Interviewer: The target is UPF0434 protein P24_03271, from Rhodospirillales.

Its sequence is: MQVTEQEAGQGKATGRDGATGSVDPKLLEILVCPLTKGPLRYDAERQELISDQARLAYPIRDGIPIMLVDEARQLDDSELKRR

The starting minibinder is: SVRRALELMEKLRKEGYPVIPPMAFDGGLVSVAIEEFSKVPKETAISVLRMIIRNEKKYLEKYRKEGKISEENAREHKEIIELFEEEKRELENQ

Predicted structure:
Amino acid sequence: MQVTEQEAGQGKATGRDGATGSVDPKLLEILVCPLTKGPLRYDAERQELISDQARLAYPIRDGIPIMLVDEARQLDDSELKRR
Amino acid sequence: SVRRALELMEKLRKEGYPVIPPMAFDGGLVSVAIEEFSKVPKETAISVLRMIIRNEKKYLEKYRKEGKISEENAREHKEIIELFEEEKRELENQ
Repeated sequence: MQVTEQEAGQGKATGRDGATGSVDPKLLEILVCPLTKGPLRYDAERQELISDQARLAYPIRDGIPIMLVDEARQLDDSELKRR
Repeated sequence: SVRRALELMEKLRKEGYPVIPPMAFDGGLVSVAIEEFSKVPKETAISVLRMIIRNEKKYLEKYRKEGKISEENAREHKEIIELFEEEKRELENQ
């Protein structure tokens, strides 16, 4: 008797759509940096909107961008684009 | 209305108080959404308003805790929040 055991999951949690703190993708298309008016990069791992021109990362909290300079993290040199 | 809220935000910004200016959303569609919500999808306008309201509330709370805001300017920030909350409710009821 041979038993192959592959219990790759399957159970989907139901009713979780839009209940998480994920940011509305439409906001990502239309937001600009409040200091530079330049584009923002979305960092999903850190939940930040990054302004390379301003060297600031604006936090996203509960799916809502906090576009306040005083709340932004300053980028260090390792995070800046090389050009 | 939203236009009155934008006027109050601009006034406070010129007086040196940090607000989220409408220009933070000056990527074309966002400027239209704030000034003419009929030209963008309703869900987008609601998302923008929710964000503005959250940010204004956070700023007001921080500045009151730090003692950096006058009573008059605190009332103006509350009026901005209330105007945007009213607009959001109107869109949600369409």

Designer: Every structure and every effect on binding discussed here is computed, not measured.

Interviewer: The first step makes two substitutions in the binder's loops, Ile20Glu and Val40Leu. What happens?

Designer: Ile20 rests against target Leu68, while Val40 has no steady partner. The pair ranks better and becomes the template, the best design so far, on which further steps build. The binder shifts and neither new residue holds a steady contact, so the contacts leave the gain unexplained.

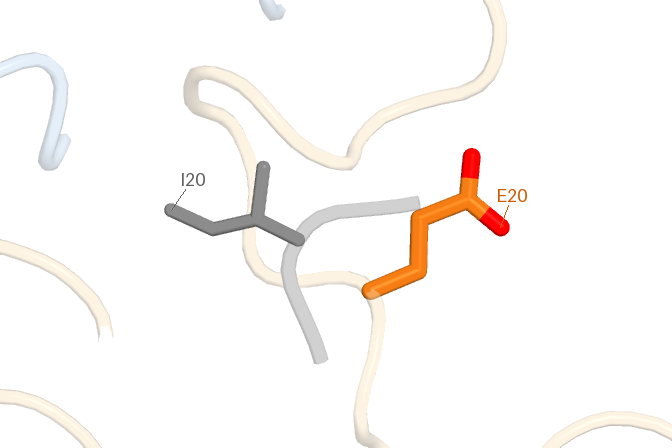
Ile20Glu, with the old binder laid onto the new pose, the old side chain gray and the new orange; target residues, blue in close-ups, are too distant to appear. In every panel, a dashed line is a polar contact in that particular model; the text follows the consensus of the predictions, so the two can differ.

Interviewer: What about Asn55Val, in the third helix?

Designer: Asn55 hydrogen-bonds to the backbone of target Pro65 and Met67. Valine ranks far worse and is dropped. It touches target Leu68, but its side chain cannot form hydrogen bonds, which probably explains the loss.

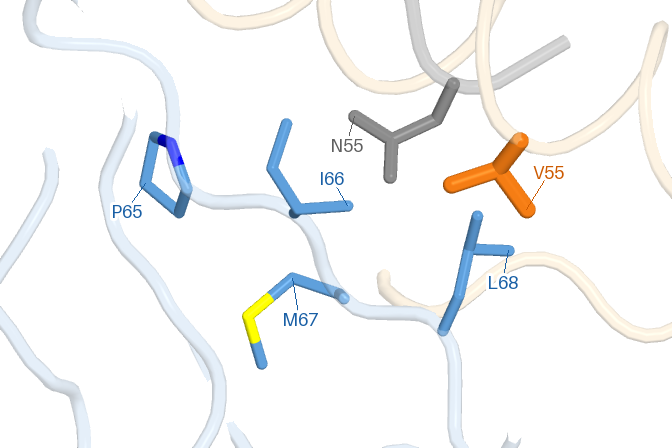
Asn55Val beside target Pro65, Ile66, Met67 and Leu68.

Interviewer: And Ser47His, earlier in that helix?

Designer: Ser47 hydrogen-bonds to target Asp24. Histidine ranks far lower, so serine stays. The binder can no longer be placed reliably, which leaves crowding by the larger ring as only a guess.

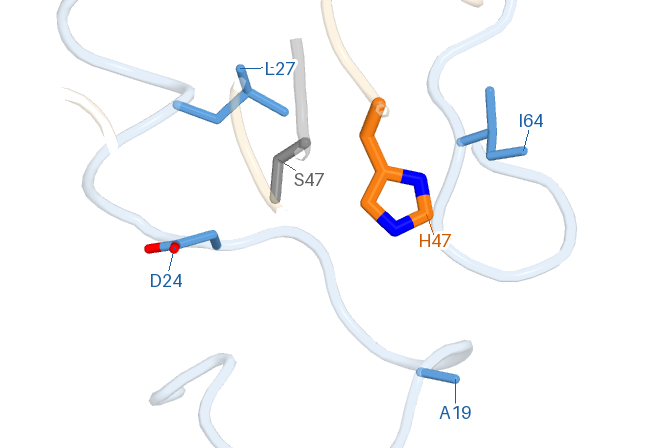
Ser47His with target Ala19, Asp24, Leu27 and Ile64.

Interviewer: How do Pro22Asp and Lys62Arg fare together?

Designer: Pro22, in a loop, lies against target Pro34, and Lys62, in the third helix, forms a salt bridge with target Asp70. The ranking hardly moves, and the template stands. Aspartate finds no steady partner, while arginine pairs with target Asp70 and Glu71, so a loss and a gain may cancel.

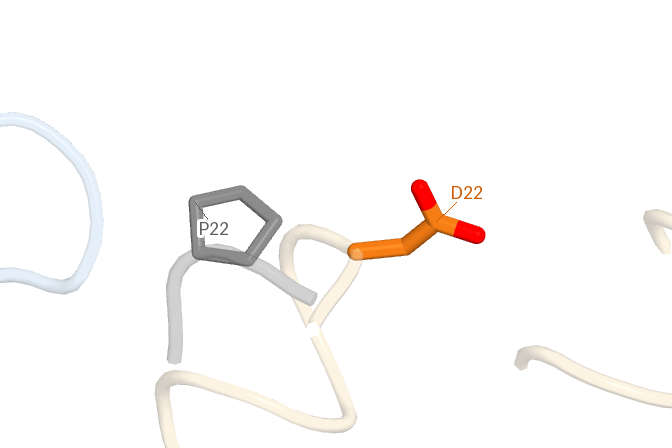
Pro22Asp, with the old binder laid onto the new pose and no target residue near enough to draw.

Interviewer: What do Asn55Arg and Arg89Lys do?

Designer: Asn55 bonds to the target backbone, whereas Arg89, in the fourth helix, has no steady target contact. The pair ranks worse and is set aside. Arg55 reaches target Leu68 without making the backbone bonds. Their loss is the likelier cause, though neither substitution appears alone.

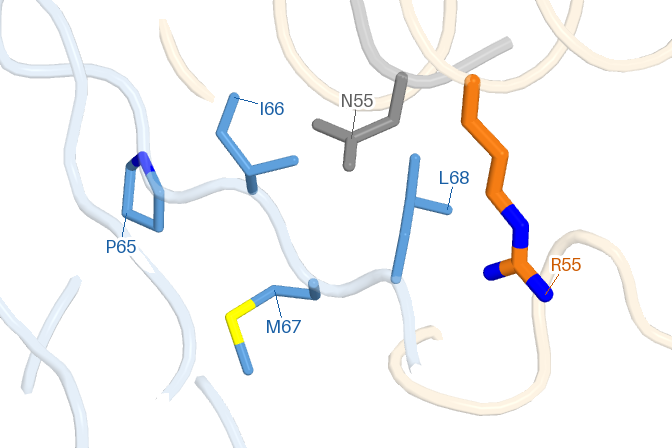
Asn55Arg near target Pro65, Ile66, Met67 and Leu68.

Interviewer: What about Tyr59Leu?

Designer: Tyr59 sits in the third helix without a lasting target contact. Leucine ranks higher and joins the template. It only grazes target Leu68, but the binder shifts and its Asn55 now rests against target Ile66. The smaller side chain may let the helix settle more closely.

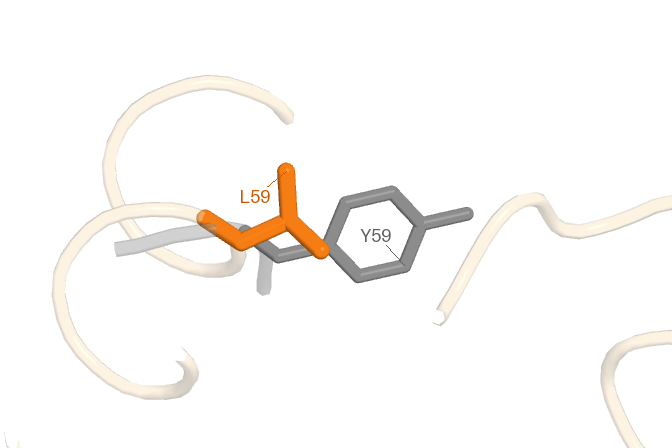
Tyr59Leu, with no target residue close enough to show.

Interviewer: And Met23Gln, in a loop?

Designer: Met23 lies against target Ile30 and Leu31. Glutamine ranks about the same and is not kept. The binder moves, and glutamine just brushes target Pro34, suggesting that methionine's hydrophobic contacts are not essential.

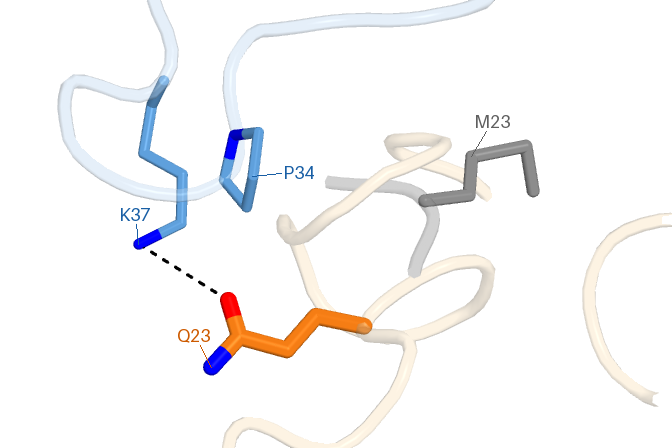
Met23Gln with target Pro34 and Lys37, the old binder laid onto the new pose.

Interviewer: What happens with Met23Gly and Asn55His?

Designer: Met23 touches target Ile30 and Leu31, and Asn55 has its backbone bonds and its contact with target Ile66. This step ranks lower, leaving the template unchanged. In a shifted pose, glycine scarcely reaches target Pro34 and histidine meets target Leu68. Histidine is polar yet misses the backbone bonds, so geometry may matter, although glycine could share the blame.

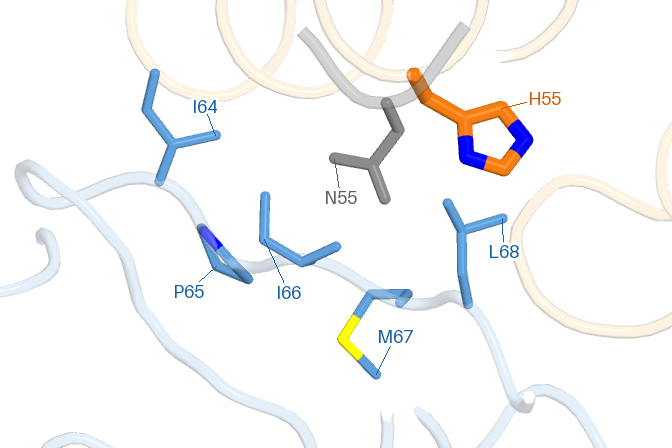
Asn55His alongside the target stretch from Ile64 to Leu68.

Interviewer: How about Ala24Trp with Met51Phe?

Designer: Ala24, in a loop, grazes target Val32. Met51, in the third helix, nestles among target Leu27, Leu31, Ile64 and Pro65. The result is roughly level, so neither is adopted. Tryptophan has no steady partner. Phenylalanine keeps methionine's contacts and adds target Met67, while binder Asn55 loses target Ile66. This hydrophobic patch seems to accept a ring without rewarding it.

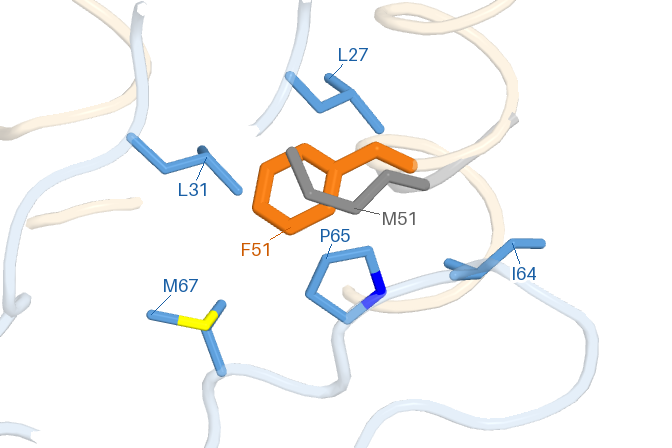
Met51Phe among target Leu27, Leu31, Ile64, Pro65 and Met67.

Interviewer: And Met23Tyr with Arg50Trp?

Designer: Met23 contacts target Ile30 and Leu31, and Arg50, in the third helix, leans on target Ile64. Together the substitutions are expected to hurt, and both are dropped. Tyrosine moves to target Pro34, Met67 and Leu68, while tryptophan stays on target Ile64. The contacts do not reveal which ring is responsible.

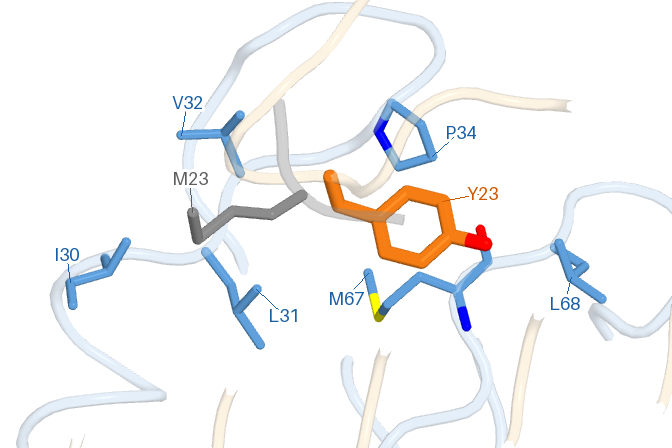
Met23Tyr with target Ile30, Leu31, Val32, Pro34, Met67 and Leu68.

Interviewer: What comes of combining Met23His, Glu43Asp, Asn55Thr and Leu59Phe?

Designer: Met23 and Asn55 have the contacts just described, and in the third helix Glu43 and Leu59 lightly touch target Asp24 and Leu68, respectively. The combination ranks far worse and is discarded. Histidine has no steady contact, aspartate still skims target Asp24, and threonine and phenylalanine both meet target Leu68. The missing backbone bonds are again a plausible cause, though not an isolated one.

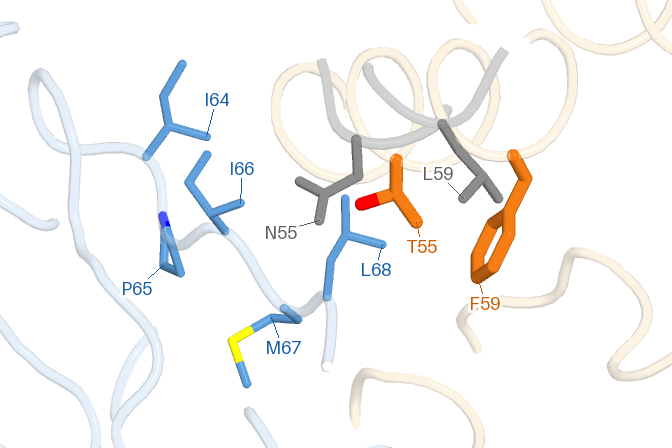
Asn55Thr and Leu59Phe beside target Ile64 through Leu68.

Interviewer: What does Arg54Leu do?

Designer: Arg54, in the third helix, lies on target Ile64. Leucine makes little difference to the ranking, so arginine remains. Leucine touches target Ile64 and Ile66, but binder Asn55 loses its contact with the latter, perhaps an even trade.

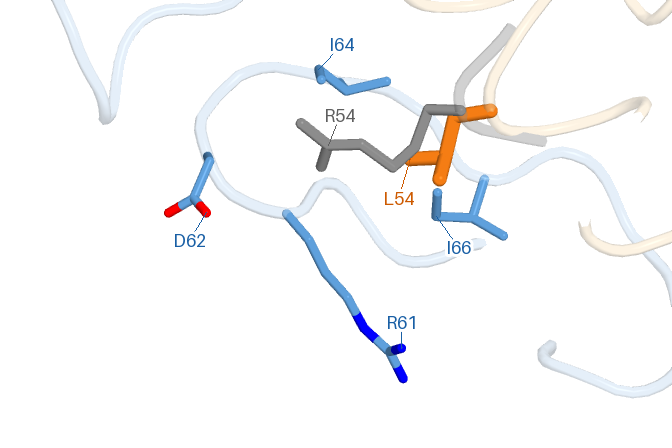
Arg54Leu with target Arg61, Asp62, Ile64 and Ile66.

Interviewer: How does Ser47Tyr fare?

Designer: Ser47 sits against target Asp24 and hydrogen-bonds to it. Tyrosine ranks lower and is not kept. It reaches target Leu27 and bonds to the backbone of target Gly63 instead. These contacts apparently do not replace a short hydroxyl side chain placed beside the aspartate.

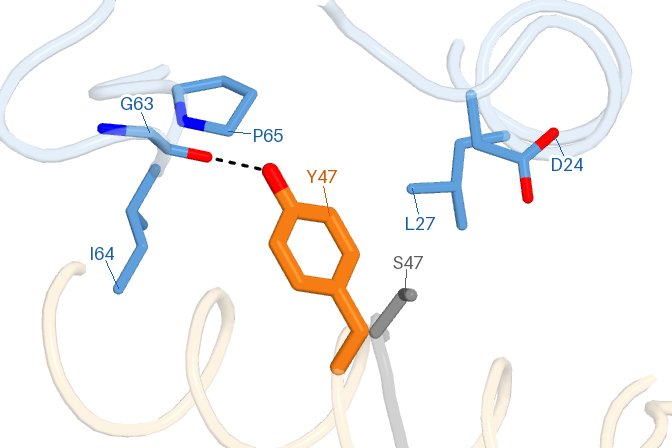
Ser47Tyr with target Asp24, Leu27, Gly63, Ile64 and Pro65.

Interviewer: What about Pro22Leu, Phe25Thr, Thr44Ile and Asn55Lys together?

Designer: In the loop, Pro22 brushes target Leu31 and Met67, and Phe25 rests on target Ile30. In the third helix, Thr44 touches target Lys26, and Asn55 bonds to the target backbone. This step ranks far lower, and the template stands. No dependable pose emerges, so there are no new contacts to interpret, though the result fits the other replacements of Asn55.

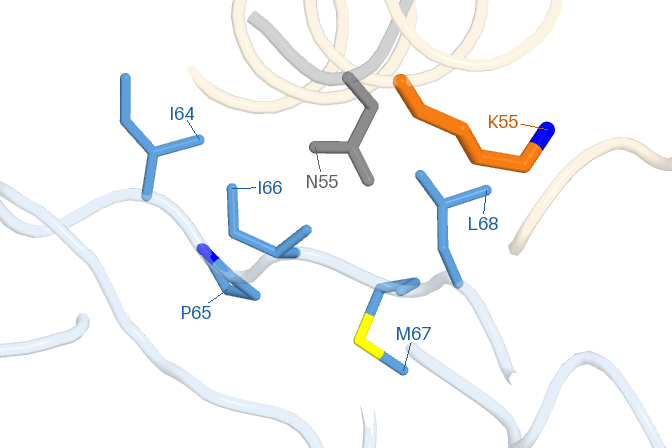
Asn55Lys with the target segment from Ile64 to Leu68.

Interviewer: And His77Leu, in the fourth helix?

Designer: His77 has no steady contact with the target. Leucine is expected to help, and it enters the template. It has no target partner either, but binder Glu20 gains a salt bridge with target Lys37, and binder Pro22 gains a backbone hydrogen bond with target Val32 and a contact with target Pro34. The effect looks indirect, perhaps through internal packing that positions the loop.

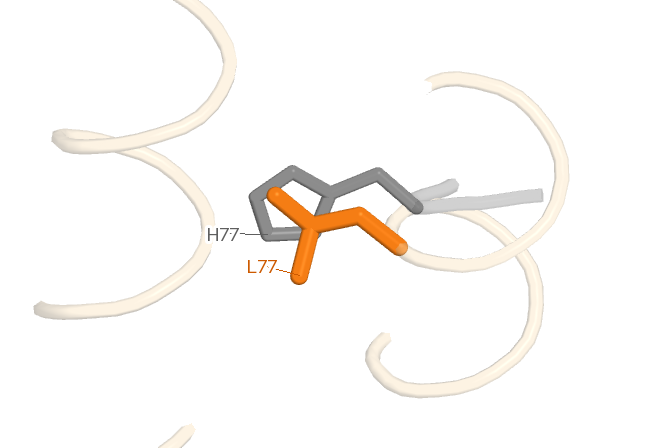
His77Leu, with no target residue within drawing distance.

Interviewer: What follows from Val19Leu, Ser31Glu, Glu43Lys and Lys58Leu?

Designer: Val19, in a loop, and Ser31, in the second helix, have no steady target partners. Glu43 grazes target Asp24, and Lys58, in the third helix, lies against target Ile66, Leu68 and Glu71. The set ranks better, and all four pass into the template. Contacts at the first three positions are unchanged, and Leu58 keeps target Leu68 and Glu71. Binder Lys62 gains a salt bridge with target Glu71, and binder Pro22 settles on target Leu31. Leucine may suit its hydrophobic neighbor better than lysine does, but no single substitution can take the credit.

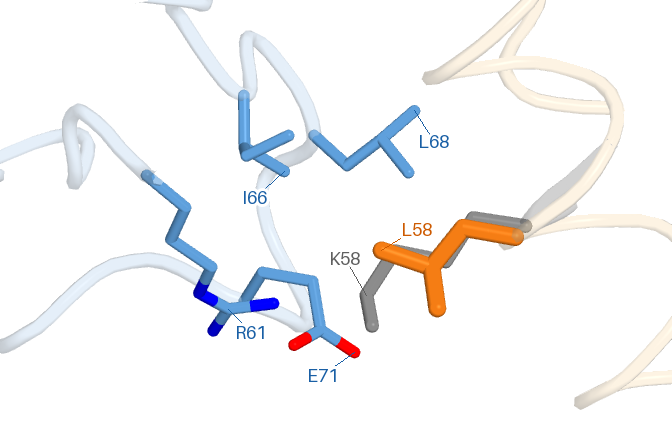
Lys58Leu with target Arg61, Ile66, Leu68 and Glu71.

Interviewer: How about Glu20Arg, Ser47Leu, Met51Val and Leu59Ile?

Designer: Glu20 touches target Pro34 and pairs with target Lys37, Ser47 bonds to target Asp24, Met51 covers the hydrophobic patch, and Leu59 skims target Leu68. The design ranks worse and is dropped. Arginine puts a positive charge near target Lys37, leucine cannot hydrogen-bond to target Asp24, and the shorter valine loses target Leu31 and Pro65. Any of these could outweigh isoleucine's closer contact with target Leu68.

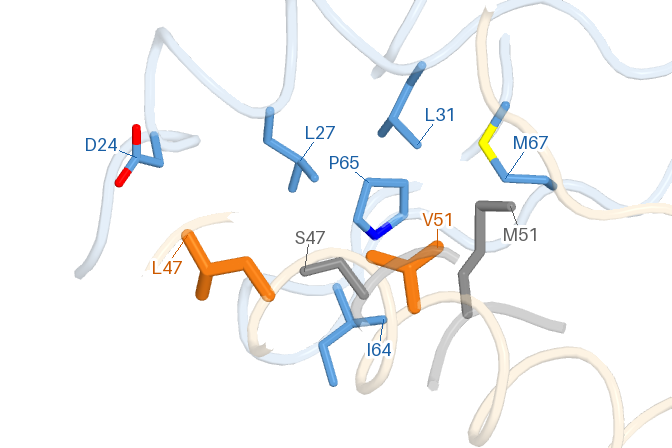
Met51Val and Ser47Leu with target Asp24, Leu27, Leu31, Ile64, Pro65 and Met67.

Interviewer: What does Tyr63Lys do?

Designer: Tyr63, in the third helix, only just reaches target Asp70. Lysine is expected to hurt, so tyrosine stays. Despite its opposite charge, lysine makes no steady contact with that aspartate. The binder shifts, and its loop loses the salt bridge to target Lys37 and the backbone bond to target Val32. Tyrosine may help support that arrangement.

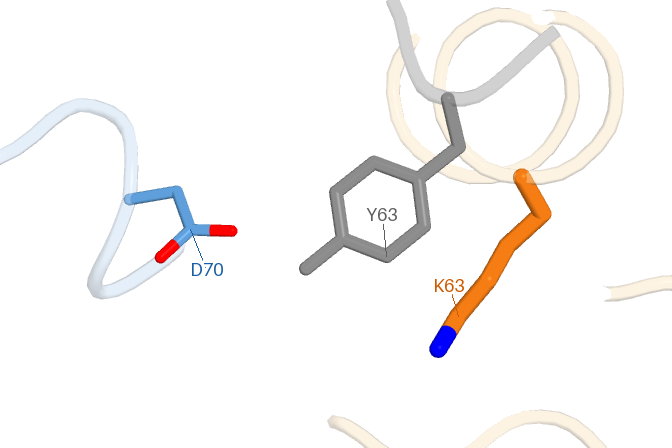
Tyr63Lys with target Asp70.

Interviewer: And Asn55Tyr?

Designer: Asn55 bonds to the backbone of target Pro65 and Met67 and touches target Ile66. Tyrosine ranks far worse and is not adopted. Its ring lies against target Met67 and Leu68 without those bonds, while binder Glu20 loses its salt bridge and binder Ser47 its hydrogen bond. Packing again seems a poor replacement for asparagine's fit.

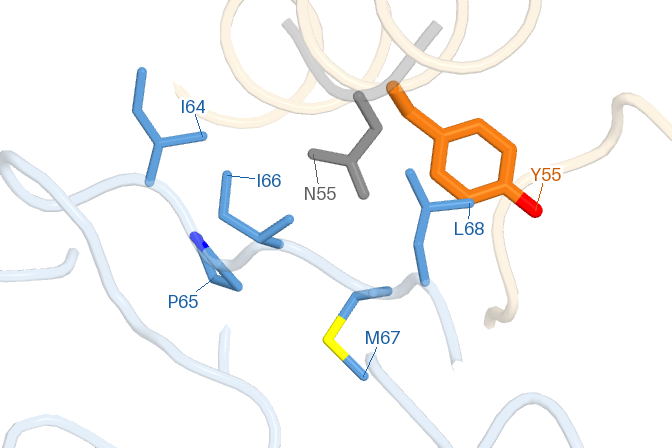
Asn55Tyr next to target Ile64 through Leu68.

Interviewer: Which design is best overall?

Designer: The template carrying Val19Leu, Ile20Glu, Ser31Glu, Val40Leu, Glu43Lys, Lys58Leu, Tyr59Leu and His77Leu. It ranks far better than the start, and its interface is predicted with confidence.

Its sequence is: SVRRALELMEKLRKEGYPLEPPMAFDGGLVEVAIEEFSKLPKKTAISVLRMIIRNEKLLLEKYRKEGKISEENARELKEIIELFEEEKRELENQ

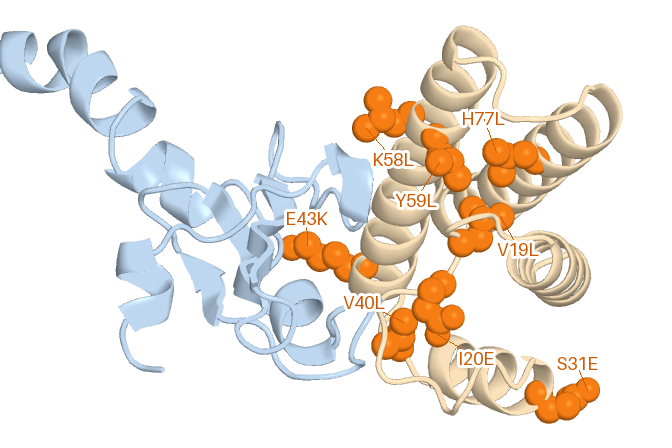
The whole final complex, with the target pale blue, the binder pale orange and side chains that differ from the start as orange spheres.

Interviewer: What does this target want from a binder?

Designer: The predictions favor a helix with a hydrophobic side chain between two short polar ones. Binder Asn55 is the clearest preference: its amide bonds to the backbone of target Pro65 and Met67, and every design replacing it ranks lower. Binder Ser47 offers a small hydroxyl to target Asp24. Between them, position 51 appears to need a sizable hydrophobic residue, methionine or perhaps phenylalanine, for target Leu27, Leu31, Ile64 and Pro65.

Around this core, the favored design places Leu58 against target Leu68 and a positive charge at position 62 near target Asp70 and Glu71. Its loop pairs Glu20 with target Lys37 and makes backbone bonds from Pro22 and Ala24 to target Val32 and Ile30. Leucines at binder positions 59 and 77 and tyrosine at 63 are favored despite little direct contact, while position 23 tolerates glutamine and 54 tolerates leucine.

The predictions argue against replacing binder Asn55, enlarging Ser47 or putting lysine at 63. Less certainly, because these substitutions come together, they also discourage shrinking Met51 or placing a positive charge opposite target Lys37.